Biochemist: A proline in a surface loop marks this site on the target, a peptidase A2 domain-containing protein from Halanaerobiaceae. The binder is a nanobody, and both chains are numbered sequentially.

Target: MTFKIQIKDNLPFVQMKVQYKDKEKMLKNVLVDTGSASSILKGELVREIGIKPEPEDILGSVRGVGGSEFVYIKRVDLLSIGDIIVDDFKIDVGEMDYGFDIDAIIGMDFLQKTGAIIDLHNCSISR

Starting binder: QVQLVESGGGLVQPGRSLRLSCAASGYTFISAYMAWYRQAPGKQRELVASIFFGEPPDYADSVKGRFTISRDNGKNTVYLQMNSLKPEDTAVYYCNVGRDAYWGQGTQVTVSS

In silico complex, binder last:
């Protein structure tokens, strides 16, 4: 199966489902970023499915175009872009206040683990 | 294994300051929750100050304005700056990380003339 990539401001975006315990949410503006080593969720958006800091969570920092930010690390039950699926996935959660509309970034950790194939000519992602 | 080591306690006169440190050994990451508790003789252990990711520091009413909790993620260390110390601050002070996950052995603070 192939799934559509939407080009927004010359960047590739997809929709992604995140599942945590008994709840799930569809993230609509997910940047596909082969230049990022790790994936990150916008904390504000995933709070409604119970993803929030817990006392035992580990803090980290990520460095992006706008500087570095602190994140907390969660293990989500499922991430999916169509039939491109990963279970029990360790992911960063941060504020992601970058001045434009991003719900998450999917980086090399997801892409390599799933074997995703990105076709920028046809604006599609598959595995 | 995680081992927490408190330092900076001692005997001081009222009105003086102390700075407590808690370093986690065998662990290179900082938990989202870090706190200082204290226990005076014959009393129950009480929360003094805490840091929780995404929230401002929280303090017991008895220490607000005098004590400051901070962390240095680069050194994997949490601090408690104790100013204007009073005799009622006398206690063993414990470092706590991850809430019920890890506790230090404690450092004695004694405030006496």
């Amino acid at each position: 199966m192939t799934f559509k990539i939407q080009i927004k401001d010359n960047l590739p975006f997809v929709q992604m489902k995140v599942q945590y315990k008994d709840k799930e949410k569809m993230l609509k503006n997910v940047l596909v970023d082969t230049g990022s080593a790790s994936s990150i969720l916008k904390g504000e958006l995933v709070r409604e499915i119970g993803i929030k800091p817990e006392p035992e969570d580990i803090l980290g920092s990520v460095r992006g175009v706008g500087g570095s930010e602190f994140v907390y690390i969660k293990r989500v039950d499922l991430l999916s872009i169509g039939d491109i699926i990963v279970d029990d996935f360790k992911i960063d959660v941060g504020e992601m206040d970058y001045g434009f509309d991003i719900d998450a970034i999917i980086g090399m950790d997801f892409l390599q683990k799933t074997g995703a194939i990105i076709d920028l000519h046809n604006c599609s992602i598959s595995r | 294994q995680v081992q927490l080591v408190e330092s900076g306690g001692g005997l001081v006169q009222p009105g003086r300051s102390l700075r407590l440190s808690c370093a986690a050994s065998g662990y290179t990451f900082i938990s989202a929750y870090m706190a200082w508790y204290r226990q005076a003789p014959g009393k129950q252990r009480e929360l003094v100050a805490s840091i929780f990711f995404g929230e401002p520091p929280d303090y017991a009413d008895s220490v607000k304005g005098r004590f400051t909790i901070s962390r240095d993620n680069g050194k994997n260390t949490v601090y408690l700056q104790m100013n204007s110390l009073k005799p009622e601050d006398t206690a063993v002070y414990y470092c706590n990380v991850g809430r019920d996950a890890y506790w230090g052995q404690g450092t004695q603070v004694t405030v006496s003339s």

Structural biologist: That proline is the target's P55, in a loop running from P53 to I58, beside strand residues L59 and F70 to Y72. All structures and binding effects here are computed, with no experimental test.

Biochemist: The binder's Y33, in CDR1, rests against the target's P55, their backbones hydrogen bonded. What does Y33→S do to affinity?

Structural biologist: It is predicted to reduce it. The mutant finds no reliable placement, perhaps because serine is too small to cover the proline.

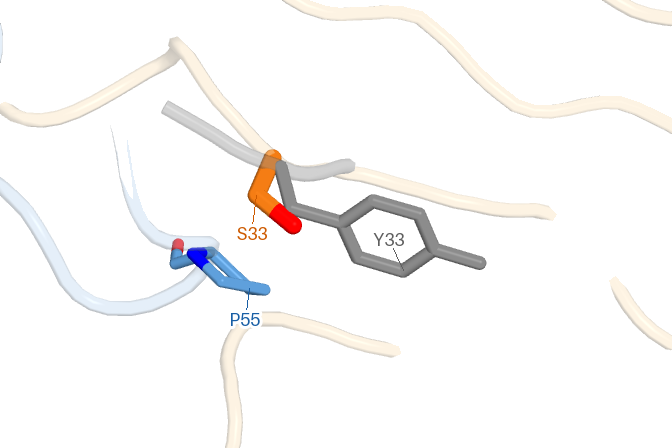
Y33→S on the earlier pose near target P55, with the old side chain gray, the new orange and target residues blue. The close-ups each come from a single predicted structure, whose polar contacts are dashed; some don't hold up in repeat predictions, and the text doesn't count them.

Biochemist: F53, in the binder's CDR2, touches the target's P53, L59, F70, V71 and Y72. Does F53→L bring stronger binding?

Structural biologist: No, predicted binding weakens, and the docking becomes uncertain. This broad hydrophobic patch may need a flat ring.

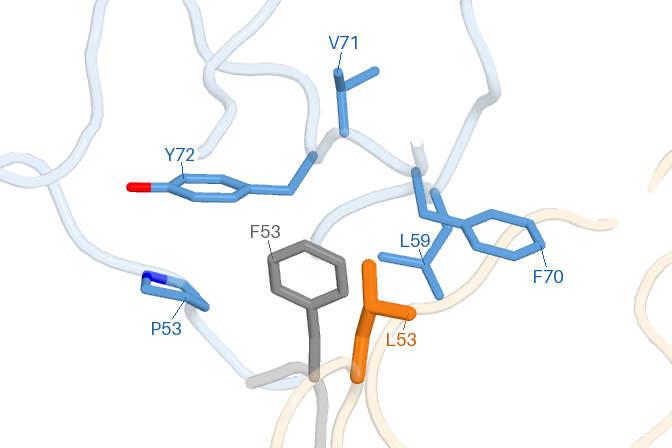
F53→L on the earlier pose, with target P53, L59 and F70 to Y72.

Biochemist: Does F53→Y, against that same patch, damage the interface?

Structural biologist: No, predicted binding benefits greatly. Tyrosine keeps those contacts and adds a hydrogen bond to the backbone of the target's F70, which plausibly anchors the ring. This becomes the working design.

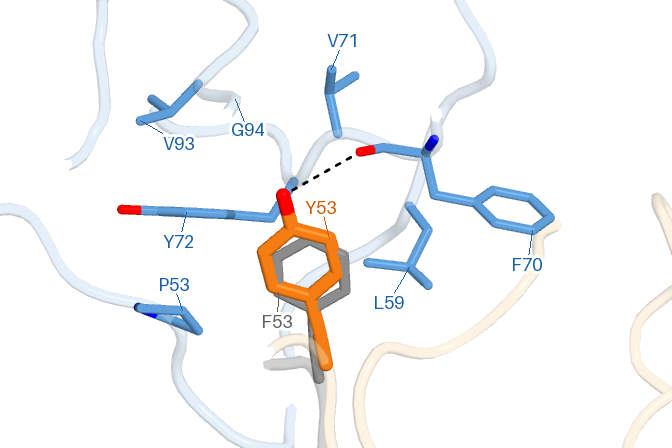
F53→Y with target P53, L59 and F70 to Y72.

Biochemist: The binder's neighboring G54 has no consistent target contact. Would G54→P make binding worse or better?

Structural biologist: Worse, as modeled. Proline grazes the target's P53 and E95, while the binder's Y53 loses target V71. A stiffer backbone may shift the aromatic ring.

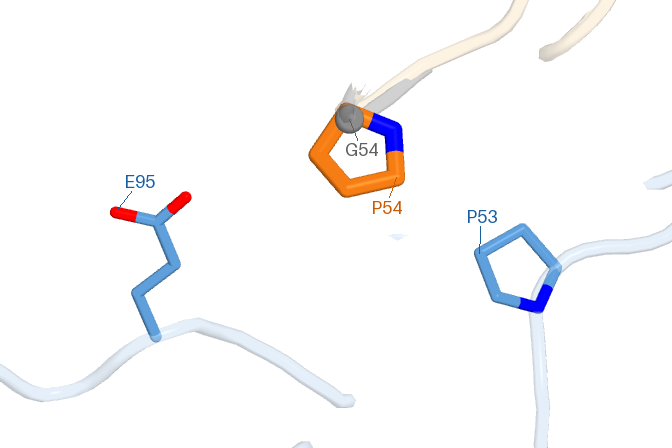
G54→P with target P53 and E95.

Biochemist: Y27, in the binder's CDR1, leans on the target's I58. Is Y27→L better, worse or a tie?

Structural biologist: Far worse, by prediction. Leucine makes no lasting contact with the target, so being hydrophobic seems insufficient here.

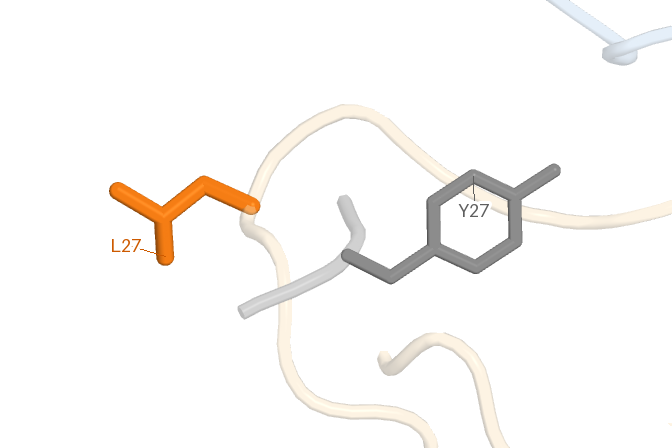
Y27→L, with the old binder laid onto the new pose and no target residue close enough to draw.

Biochemist: The binder's G98, in CDR3, just brushes the target's P55 and E56. What does G98→V do to affinity?

Structural biologist: It lowers expected affinity sharply, leaving no dependable pose. There may be no room for a side chain so near the target's loop.

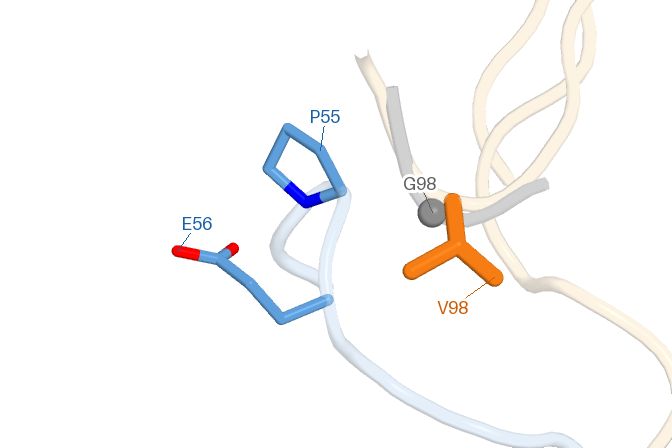
G98→V on view with target P55 and E56.

Biochemist: Next along the binder, R99 lies against the target's P55. Does R99→A strengthen binding?

Structural biologist: No, predicted binding roughly matches the working design, which keeps its arginine. Alanine still reaches P55, so the charge and length appear dispensable.

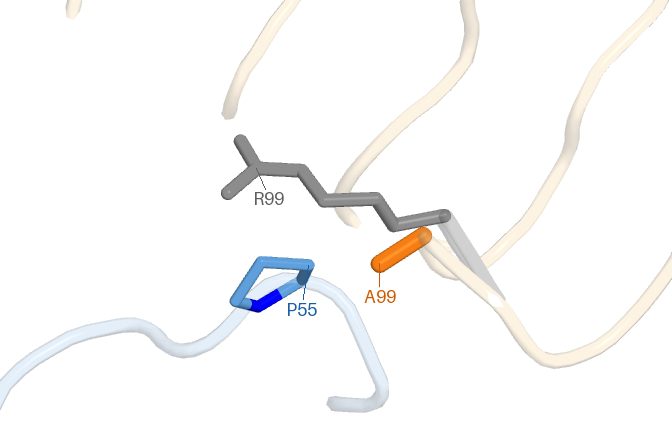
R99→A with target P55.

Biochemist: The binder's Y33 still has its backbone bond and contact with the target's P55. Does Y33→M harm the interface?

Structural biologist: Yes, modeled binding suffers. The binder settles differently, with methionine against the target's P53, E54, P55 and L59 and the backbone bond gone. A flexible side chain may hold this arrangement less well.

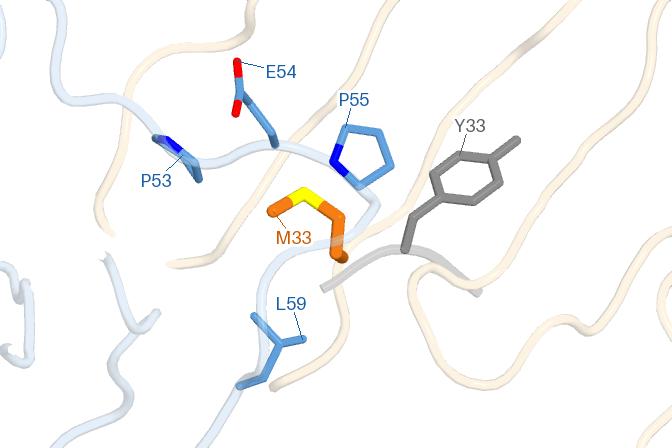
Y33→M with target P53, E54, P55 and L59.

Biochemist: A32, in the binder's CDR1, shares a backbone hydrogen bond with the target's D57 and touches D57 and L59. Would A32→R help or hurt?

Structural biologist: It is predicted to hurt badly, and no convincing pose emerges. Despite the nearby aspartate, arginine is probably too bulky where the backbones meet.

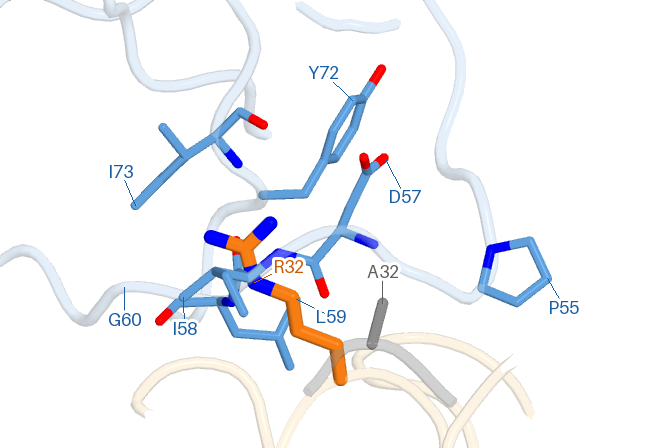
A32→R on the earlier pose, with target P55, D57, I58 and L59.

Biochemist: Back to the binder's Y27, against the target's I58. How would you label Y27→F: better, worse or tie?

Structural biologist: Much worse, as computed, with no trustworthy placement. Neither leucine nor phenylalanine substitutes, which suggests the hydroxyl matters, though the contacts don't show why.

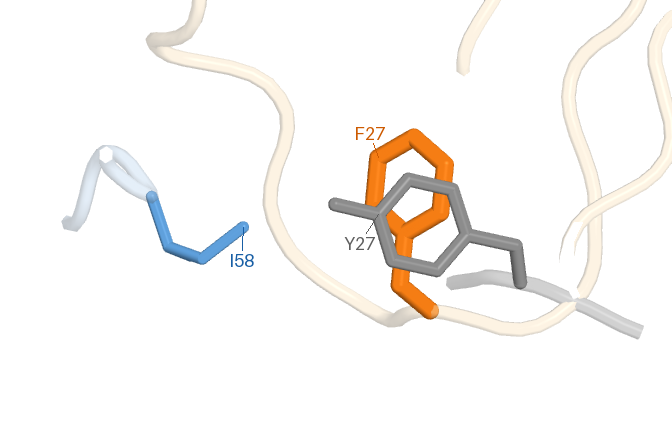
Y27→F on the earlier pose, with target I58.

Biochemist: The binder's S31, also in CDR1, only skims the target's D57, I58 and L59. What does S31→L do to affinity?

Structural biologist: It raises predicted affinity. Leucine sits against I58, likely replacing a glancing polar contact with a proper hydrophobic one. The working design now carries L31 and Y53.

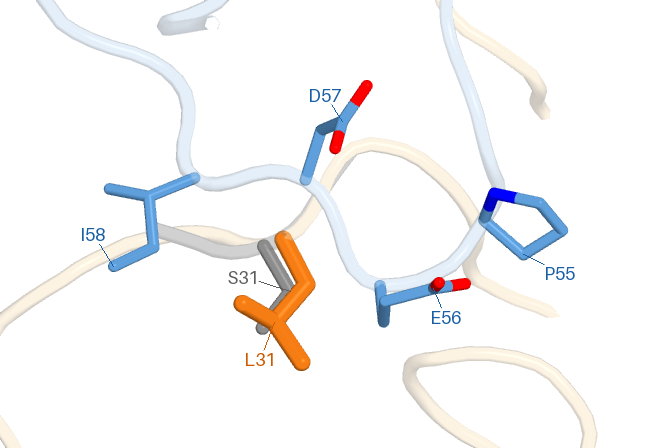
S31→L with target P55 to I58.

Biochemist: In the binder's CDR2, F52 touches the target's P53, E54 and P55, while Y53 covers the hydrophobic patch and bonds to target F70's backbone. Do F52→L and Y53→F together bring stronger binding?

Structural biologist: Yes, stronger binding is predicted, and both carry forward. L52 touches only the target's P53, while F53 keeps L59 and F70 to Y72 but gives up P53 and the hydrogen bond. The binder's E55 gains a salt bridge with R47 on a target helix. CDR2 may settle into a better fit, but neither change alone can take the credit.

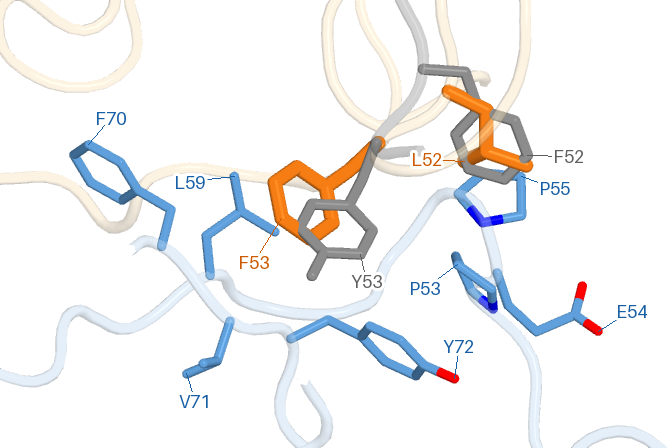
F52→L and Y53→F with target P53 to P55, L59 and F70 to Y72.

Biochemist: In this working design, Y33 retains its contact and backbone bond with the target's P55. Does Y33→M damage the interface here?

Structural biologist: No, predicted binding holds about level, so tyrosine stays. This time methionine preserves both interactions. The intervening changes may steady the pose enough to tolerate it.

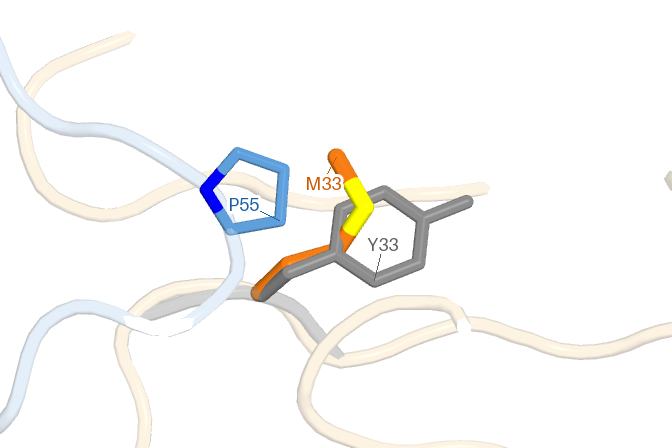
Y33→M with target P55.

Biochemist: The binder's G98 lightly touches the target's P55. Would G98→W make binding worse or better?

Structural biologist: Far worse, according to the prediction. As with valine, no reliable pose remains, consistent with crowding against the target's loop.

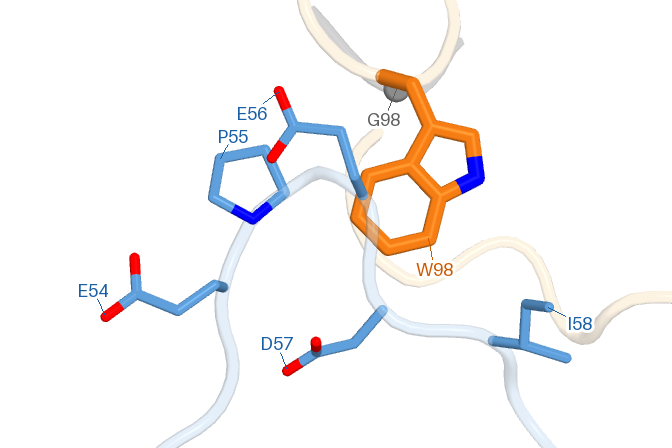
G98→W on the earlier pose, with target E54 to I58.

Biochemist: The binder's L31 rests on the target's I58, and its A32 touches and bonds to target D57. Is L31→W with A32→V better, worse or a tie?

Structural biologist: Much worse, as modeled. W31 merely grazes the target's D57 to L59. V32 keeps the backbone bond and touches target P53 and D57 to L59, and the binder's L52 reaches target P55. However, the binder's Y33 loses its backbone bond and its F53 loses target V71. The added bulk may pry the loops apart, though either change could be responsible.

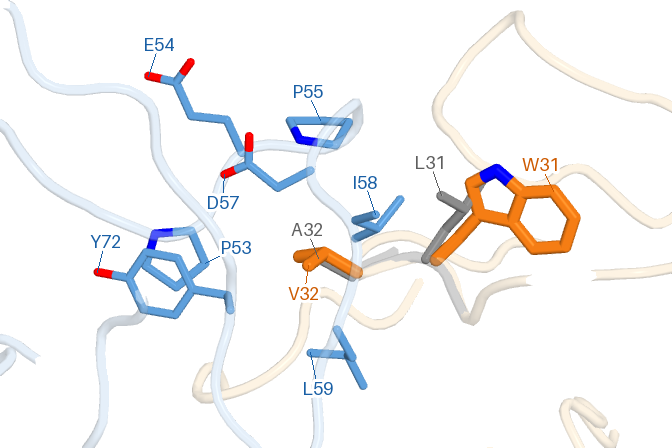
L31→W and A32→V with target P53 to P55, D57 to L59 and Y72.

Biochemist: With the binder's G98 still skimming the target's P55, what does G98→S do to affinity?

Structural biologist: Predicted affinity falls. Serine also skims P55, and the binder's I30, L52 and N73 gain contacts with target F70, P55 and L59 respectively. Yet the binder's Y33 loses its backbone bond, suggesting that even a small side chain disturbs the alignment.

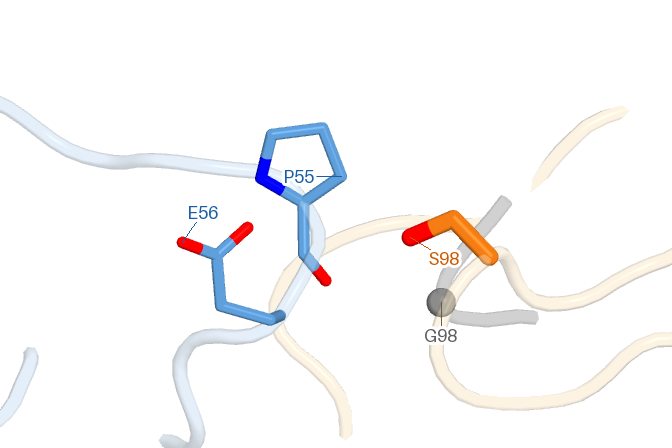
G98→S with target P55 and E56.

Biochemist: Which design comes out best overall?

Structural biologist: The one with S31→L and F52→L, and position 53 back to phenylalanine. It is predicted to bind far better than the start, through a confidently modeled interface.

Final binder: QVQLVESGGGLVQPGRSLRLSCAASGYTFILAYMAWYRQAPGKQRELVASILFGEPPDYADSVKGRFTISRDNGKNTVYLQMNSLKPEDTAVYYCNVGRDAYWGQGTQVTVSS

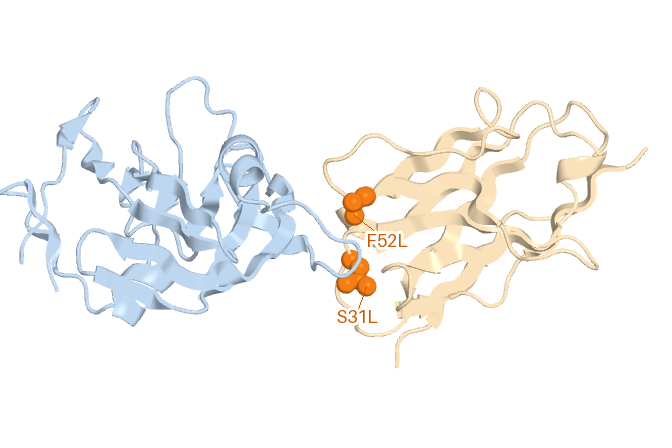
The final complex, target pale blue and binder pale orange, with side chains that differ from the start as orange spheres.

Biochemist: So what does this target want from a binder?

Structural biologist: The predictions favor backbone pairing with hydrophobic cover around it. The binder's I30, A32 and Y33 form backbone hydrogen bonds with the target's L59, D57 and P55, while its F29 and L31 cover target I58. Binder position 53 wants an aromatic ring against the target's L59 and F70 to Y72. Tyrosine is favored there alongside F52, but the best design pairs phenylalanine with L52 and gains the salt bridge from binder E55 to target R47.

Elsewhere on the binder, the predictions favor tyrosine at 27, a small residue at 32 and glycine at 54 and 98. Tyrosine is the safest choice at 33, with methionine tolerated in only one setting, while 99 accepts alanine. Avoid serine at 33, leucine at 53 and bulk where the backbones meet, since extra contacts do not appear to repay a lost backbone bond.